Target, a winged helix-turn-helix transcriptional regulator from Micromonospora (possibly one domain of it): MTTDEKVLTLMARPRWRDEPPTAGELADRLGLPTDTVSTALQQLAADGKVRRVGEAFNGAWTWAPGKEQ

Starting design, a 121-residue nanobody (VHH): QVQLQESGGGLVQPGGSLRLSCAASGRTSSSDVWSWFRQAPGKEREFVAVAGWGGGFTFYADSVQGRFTVSRDDAKNTVYLQMNSLKPEDTAVYYCAIDDGRSPTLEFPYWGQGTQVTVSS

The two are predicted to dock like this:
Amino acid sequence: MTTDEKVLTLMARPRWRDEPPTAGELADRLGLPTDTVSTALQQLAADGKVRRVGEAFNGAWTWAPGKEQ
Amino acid sequence: QVQLQESGGGLVQPGGSLRLSCAASGRTSSSDVWSWFRQAPGKEREFVAVAGWGGGFTFYADSVQGRFTVSRDDAKNTVYLQMNSLKPEDTAVYYCAIDDGRSPTLEFPYWGQGTQVTVSS
């Protein structure tokens, strides 16, 4: 699986639906550097596959899967 | 405790279509994430598609985007992969897998035995 595929598949878990994750939370569970996952999320957002939806208490962006347009 | 069985594979000409099914027995949940993988001879197993919770979240590997569609029938405890515009490069054993969300890491604890898809003239 590519990094993008791992990120999207992990985000498909329902636990994130009401608690959108940060790049750090996803990276921790994937065993990847946070910068690697942050870069993947930015590219996925450019491709319309995820969207930034908010900020966590520490100021980090939170992300959700993109919906069909 | 969950057992997965793929079916619907076979031989098809380029440009043809097949519909794969993956039926689960044992305990499953609507919260499970279902995925399709494939493995061609001499290659590593690769991701194909995911069907997330609620059926509204899906995504596909770039190589199959626009040609394959994943769907779920939770009442039948089954996931489907509709494969259209098949190419010889799609020849592989196709596996379904479930992520039950219990591991803190990304893991697929349950796998089917696979179904062969062959696309050839």

The site centred on the target's helical stretch from Glu5 to Ala12, followed by Arg13, Pro14 and Arg17, and was flanked by Met1, Arg29, Leu30, Lys49 and Pro65. The nanobody met it with all three CDR loops and part of its framework. Residues were numbered sequentially along each chain, without an antibody numbering scheme. All structures and effects were computed rather than measured, by comparing predicted interfaces.

## Mutant 1: F57A

Phe57, in the binder's CDR2, lay against Leu8, Ala12 and Pro65 of the target. Shortening it to alanine made predicted binding stronger, and F57A was carried forward. Ala57 retained contact with Ala12, while the binder's Phe59 left Glu5 and Thr9 for Pro65, and its Val50 reached Thr9. Removing one ring probably let the neighbouring ring settle into the same nonpolar patch.

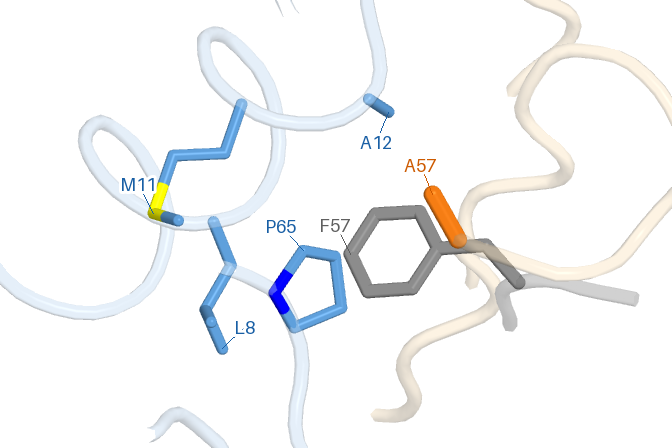
F57A with target Leu8, Met11, Ala12 and Pro65, the old side chain in gray, the new in orange and target residues in blue. In every panel, a dashed line is a polar contact in that particular model; the text follows the consensus of the predictions, so the two can differ.

## Mutant 2: G55L+D99E+E107K

In CDR3, Asp99 formed a salt bridge with target Arg13, which Glu107 only brushed; Gly55 in CDR2 grazed target Glu68. The mutant ranked higher and became the best design so far. Glu99 kept the salt bridge and also rested against Thr9, whereas Leu55 merely skimmed Gln69 and Lys107 made no lasting contact. Nearby, the binder's Leu106 gained target Leu10, and Phe108 took over Met1 from Phe47 and Leu106. The longer acid may have fitted better between Thr9 and Arg13, but no mutation was tested alone.

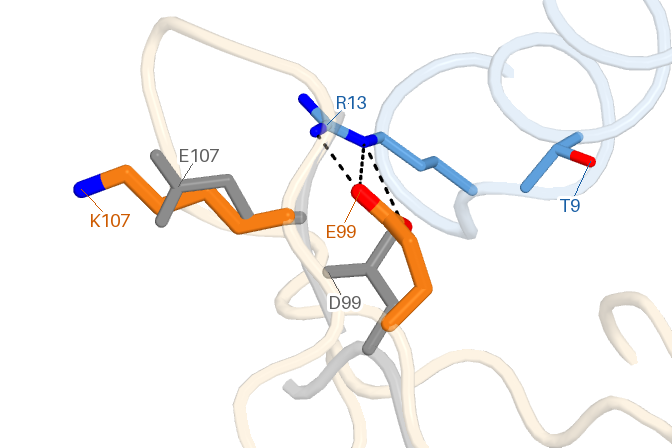
D99E and E107K with target Thr9 and Arg13.

## Mutant 3: S31I+F59W

Ser31 in CDR1 lightly touched target Pro14, and Phe59 now sat on Leu8, Met11 and Pro65. The modelled interface improved, and both mutations were kept. Trp59 preserved those contacts, extended to Ala12 and Lys49, and hydrogen-bonded to the Lys49 backbone. Ile31 had no stable partner, although its neighbour Asp32 came to rest on Pro14. Tryptophan was the likelier contributor, since its indole offers both a broad nonpolar face and an NH donor, but the pair was not separated.

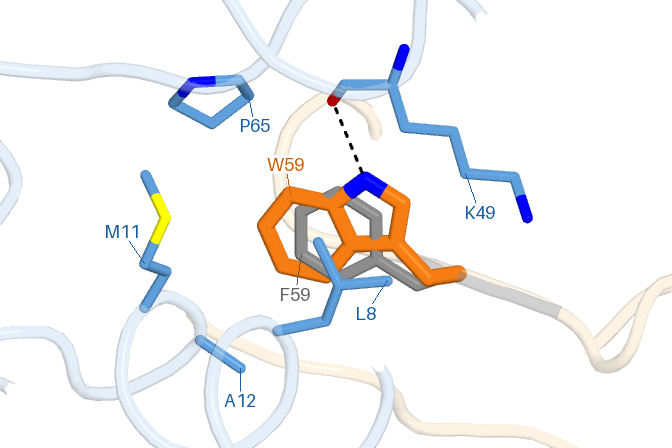
F59W with target Leu8, Met11, Ala12, Lys49 and Pro65.

## Mutant 4: L55F+D100R+S103N

Leu55 had no persistent target contact, while Asp100 and Ser103 in CDR3 hydrogen-bonded through their backbones to target Arg13. The calculation strongly disfavored this mutant, and it was dropped. No reliable pose emerged from which to read new contacts. Placing a positive charge in the loop around Arg13 could have caused repulsion, though the other mutations could not be excluded.

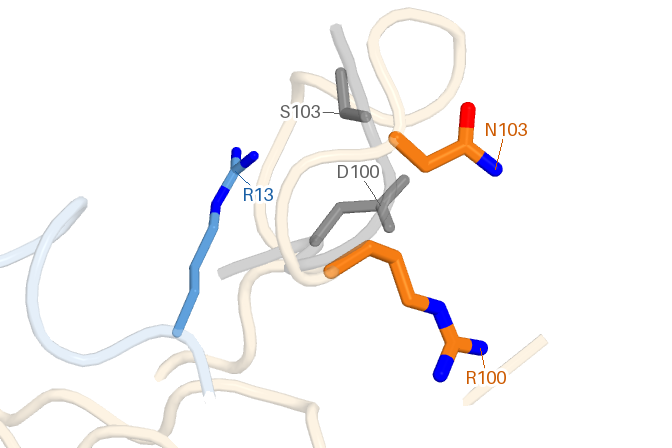
D100R and S103N laid onto the earlier design's pose, with target Arg13.

## Mutant 5: G52T+S103E+F108D

Gly52 in CDR2 grazed target Ala12, Ser103 offered its backbone to Arg13, and Phe108 covered Met1 and Thr9. Predicted binding was far weaker, so none of the mutations was retained. The model could not place the binder with confidence. Exchanging an aromatic ring for a charge beside methionine was a plausible cost, as was crowding at position 52, but their shares were unknown.

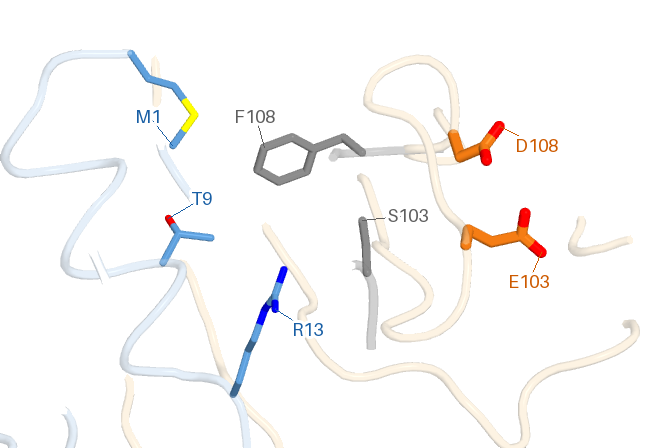
F108D and S103E laid onto the earlier design's pose, with target Met1, Thr9 and Arg13.

## Mutant 6: W53Y

Trp53 in CDR2 lay across target Ala12, Pro14, Arg17 and Pro65, donated a hydrogen bond to the Met11 backbone, and shared a main-chain bond with Ala12. With tyrosine the design ranked about the same, and tryptophan stayed. Tyr53 lost Met11 and Pro65 but kept the rest and added Arg13. Either aromatic ring apparently covered this surface adequately.

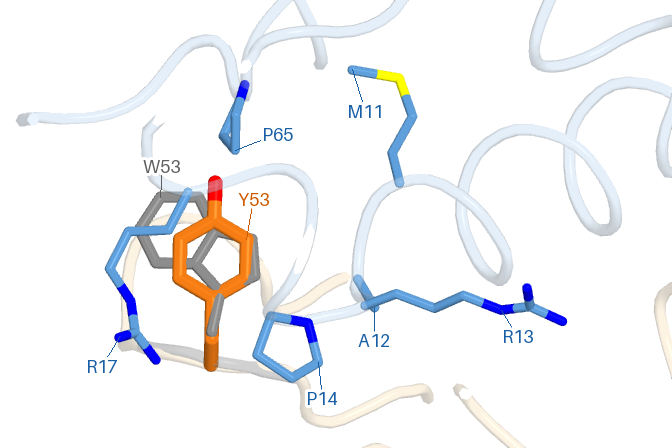
W53Y with target Met11, Ala12, Arg13, Pro14, Arg17 and Pro65.

## Mutant 7: A57Y+W59Q

Ala57 sat at the margin of target Met11, Ala12 and Pro65, beside Trp59, which spanned those residues, Leu8 and Lys49. The modelled interface deteriorated sharply, and the pair was discarded. Tyr57 pressed against Met11, Ala12 and Pro65 and hydrogen-bonded to the Leu8 backbone. Gln59 still bonded to the Lys49 backbone but otherwise touched only Leu8. Polar bonds and a ring at position 57 thus seemed a poor substitute for the indole at 59.

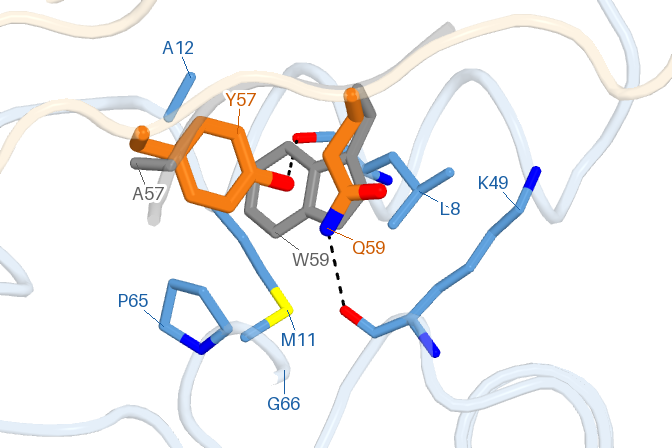
W59Q and A57Y with target Leu8, Met11, Ala12, Lys49, Pro65 and Gly66.

## Mutant 8: G101S+L106P

The backbone of Gly101 hydrogen-bonded to target Arg13, and Leu106 nestled among Lys6, Thr9, Leu10 and Leu30. This mutant ranked lower and was set aside. Ser101 kept the bond and added contact with Arg13. Pro106 no longer reached Lys6, and the binder's Val50 lost Thr9, although Thr105 gained Leu30. Proline's shorter reach and rigid backbone may have loosened the fit, but serine could also have strained the loop.

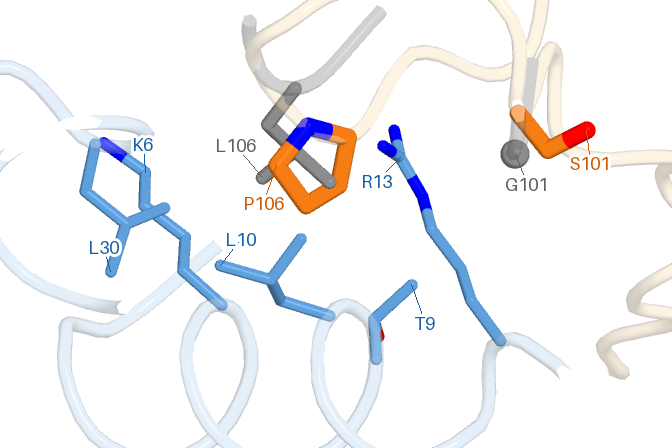
L106P and G101S with target Lys6, Thr9, Leu10, Arg13 and Leu30.

## Mutant 9: D32E+D100E+P104M

Asp32 rested on target Pro14, Asp100 made its backbone bond to Arg13, and Pro104 in CDR3 just reached Arg29. Predicted binding was essentially unchanged, and the mutations were not adopted. Each new residue repeated the contact of its predecessor. Both acids had kept their charge and position 104 was peripheral, which probably explained the tolerance.

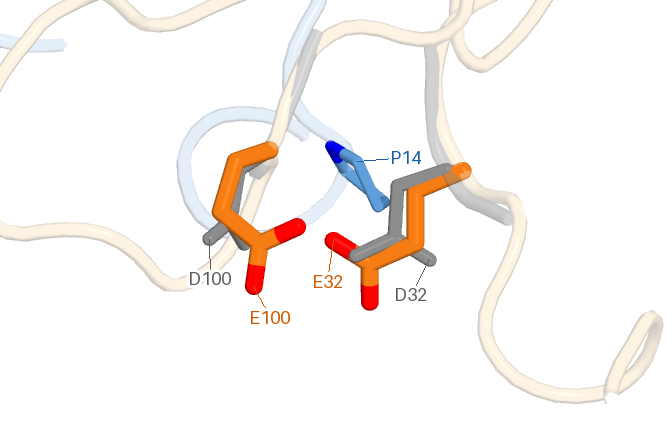
D32E and D100E with target Pro14.

## Mutant 10: P104R

Pro104, with its glancing contact to target Arg29, was replaced alone. The calculation neither favored nor disfavored arginine, so proline remained. Arg104 formed a new salt bridge with target Asp28. At the rim of an interface, such a pair may gain little over the solvation it replaces.

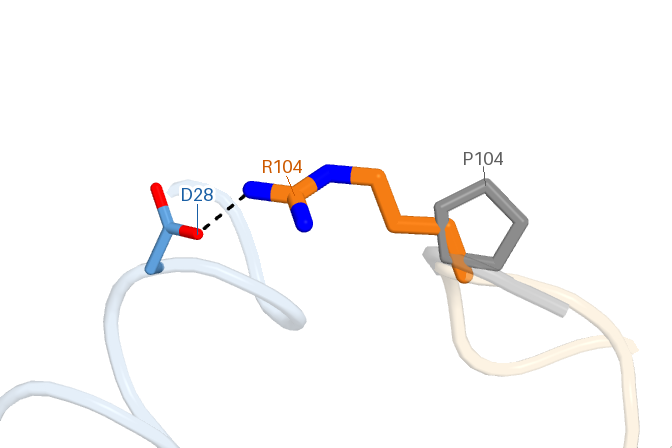
P104R with target Asp28.

## Mutant 11: T105A

Thr105 in CDR3 hydrogen-bonded through its main chain to target Arg13. Alanine left the ranking about level and was not carried forward. Ala105 made the same bond, suggesting that the threonine hydroxyl and branching contributed little.

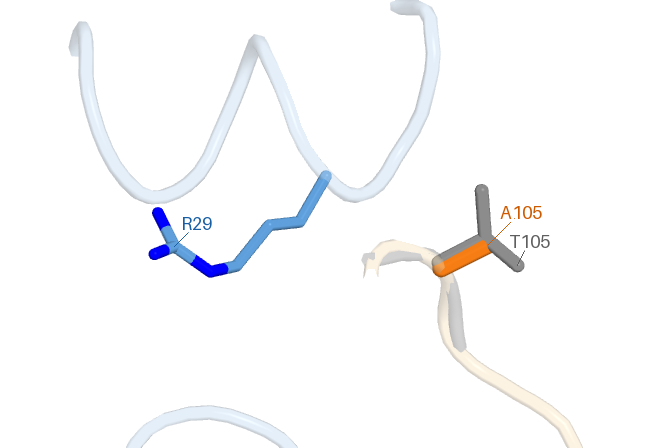
T105A with target Arg29.

## Mutant 12: D32L+W59L+P104W

Asp32 touched target Pro14, Trp59 covered the patch between Leu8, Lys49 and Pro65, and Pro104 skirted Arg29. The mutant ranked far lower and was rejected. Its pose was too uncertain to interpret. Since positions 32 and 104 had accepted other residues, loss of the indole was the leading suspect, though this combination could not establish it.

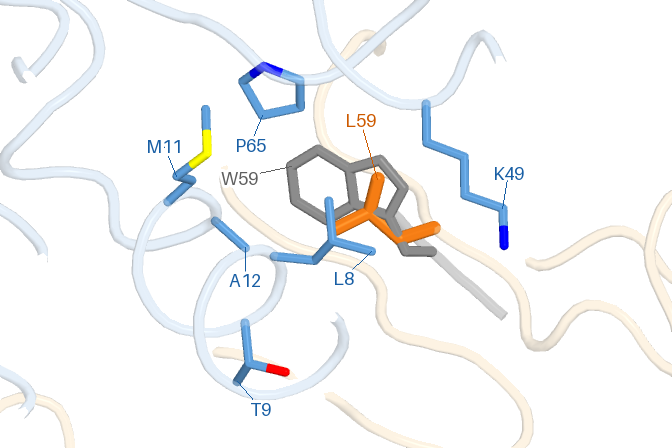
W59L with target Leu8, Thr9, Met11, Ala12, Lys49 and Pro65.

## Mutant 13: D100G

Asp100 engaged target Arg13 through its backbone. Removing its side chain made predicted binding much weaker, and aspartate was retained. Gly100 had no consistent target contact, and the binder shifted its pose. Glycine's flexibility may have unsettled the loop, or the negative charge near Arg13 may have been missed. Either reading fitted the tolerance of glutamate here, and the second also fitted the poor result of the arginine-bearing mutant.

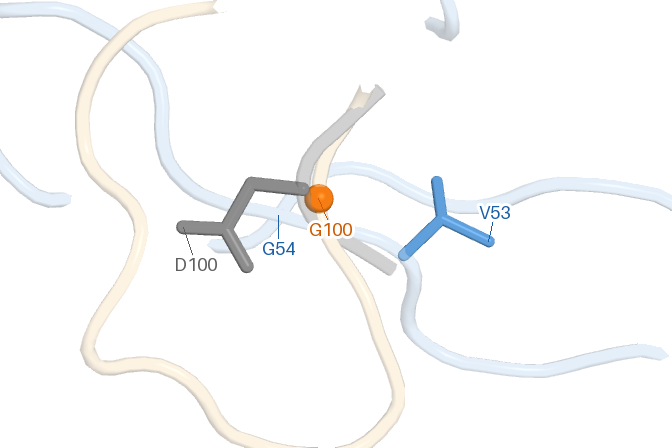
D100G, with the old binder laid onto the new pose and target Val53 and Gly54 drawn.

## Mutant 14: W59I

Trp59 contacted target Leu8, Met11, Ala12, Lys49 and Pro65 and hydrogen-bonded to the Lys49 backbone. Isoleucine was heavily disfavored by the calculation and was not kept. Ile59 reached only Leu8 and could form no side-chain hydrogen bond. This single mutation indicated that hydrophobicity alone was insufficient. Together with the glutamine and leucine mutants, it suggested that the patch called for a broad, flat ring.

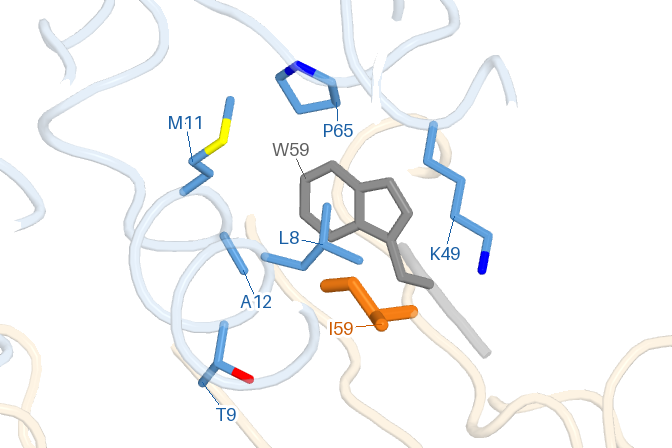
W59I with target Leu8, Thr9, Met11, Ala12, Lys49 and Pro65.

## Mutant 15: D32T

Asp32 in CDR1 leaned on target Pro14. With threonine the modelled interface was about as good, and the best design so far stood. Thr32 kept the Pro14 contact, so the charge appeared dispensable. The binder's Trp53 and the backbones of Leu55 and Gly56 also picked up target Gln69, perhaps to little effect because a chain terminus is often mobile.

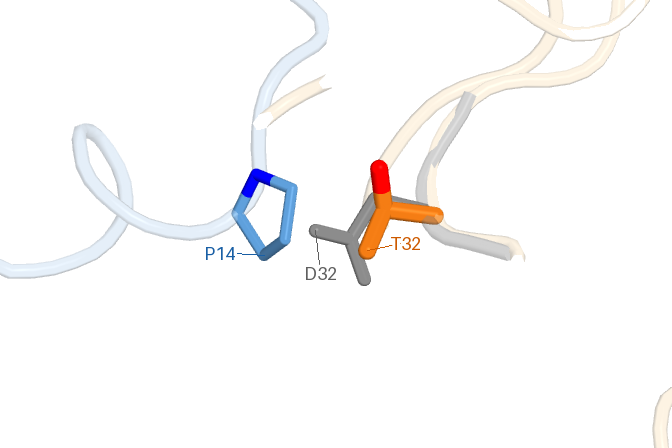
D32T with target Pro14.

## Mutant 16: G52W+A57Y

Gly52 and Ala57 both lay within grazing distance of target Ala12, and Ala57 also bordered Met11 and Pro65. Predicted binding became far weaker, and neither mutation was kept. No dependable pose was found. Two large rings probably crowded the space around Trp53 and Trp59, consistent with the earlier benefit of shrinking residue 57, although neither addition was isolated.

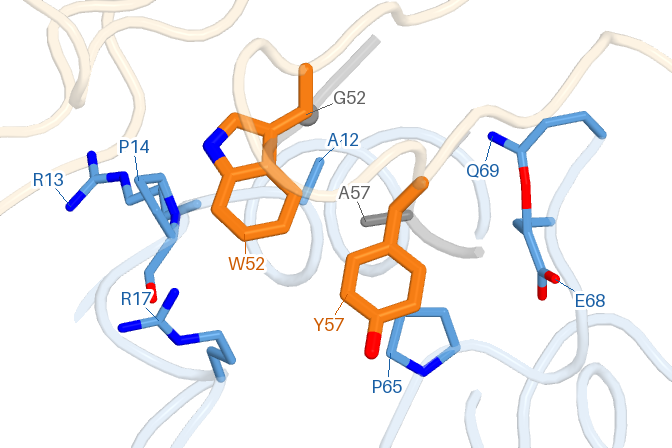
A57Y and G52W with target Ala12, Arg13, Pro14, Arg17, Pro65, Glu68 and Gln69.

## The resulting design

The best design overall was mutant 3, carrying S31I+G55L+F57A+F59W+D99E+E107K. It ranked far higher than the starting design, and its interface was predicted with confidence.

Final sequence: QVQLQESGGGLVQPGGSLRLSCAASGRTSSIDVWSWFRQAPGKEREFVAVAGWGLGATWYADSVQGRFTVSRDDAKNTVYLQMNSLKPEDTAVYYCAIEDGRSPTLKFPYWGQGTQVTVSS

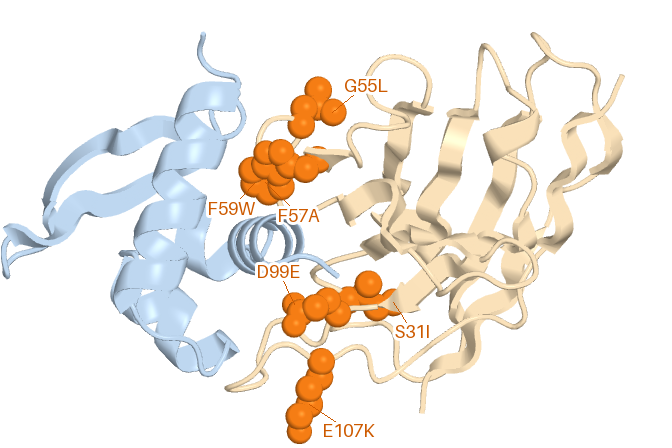
The final complex, with the target in pale blue, the binder in pale orange and side chains that differ from the start as orange spheres.

The predictions favored a large aromatic residue at binder position 59, ideally tryptophan, covering target Leu8, Met11, Ala12 and Pro65 and bonding to the Lys49 backbone. Beside it they favored a small residue at 57, with glycine retained at 52, and either tryptophan or tyrosine at 53 over Pro14 and Arg17.

Target Arg13 was the polar anchor. The favored CDR3 met it with a salt bridge from Glu99 and backbone bonds from residues 100, 101, 103 and 105, with an acid at 100. Nonpolar Leu106 and Phe108 covered the surface formed by Met1, Lys6, Thr9, Leu10 and Leu30, while framework Phe37, Phe47 and Asp62, never varied, met Met1, Glu5 and Lys49. Positions 32, 104 and 105 allowed some latitude, but added contacts at the rim brought no predicted gain.

The clearest substitutions to avoid were isoleucine at 59 and glycine at 100. On evidence from combined mutations only, the predictions also argued against leucine or glutamine at 59, bulk at 52, tyrosine at 57, arginine at 100, proline at 106 and aspartate at 108.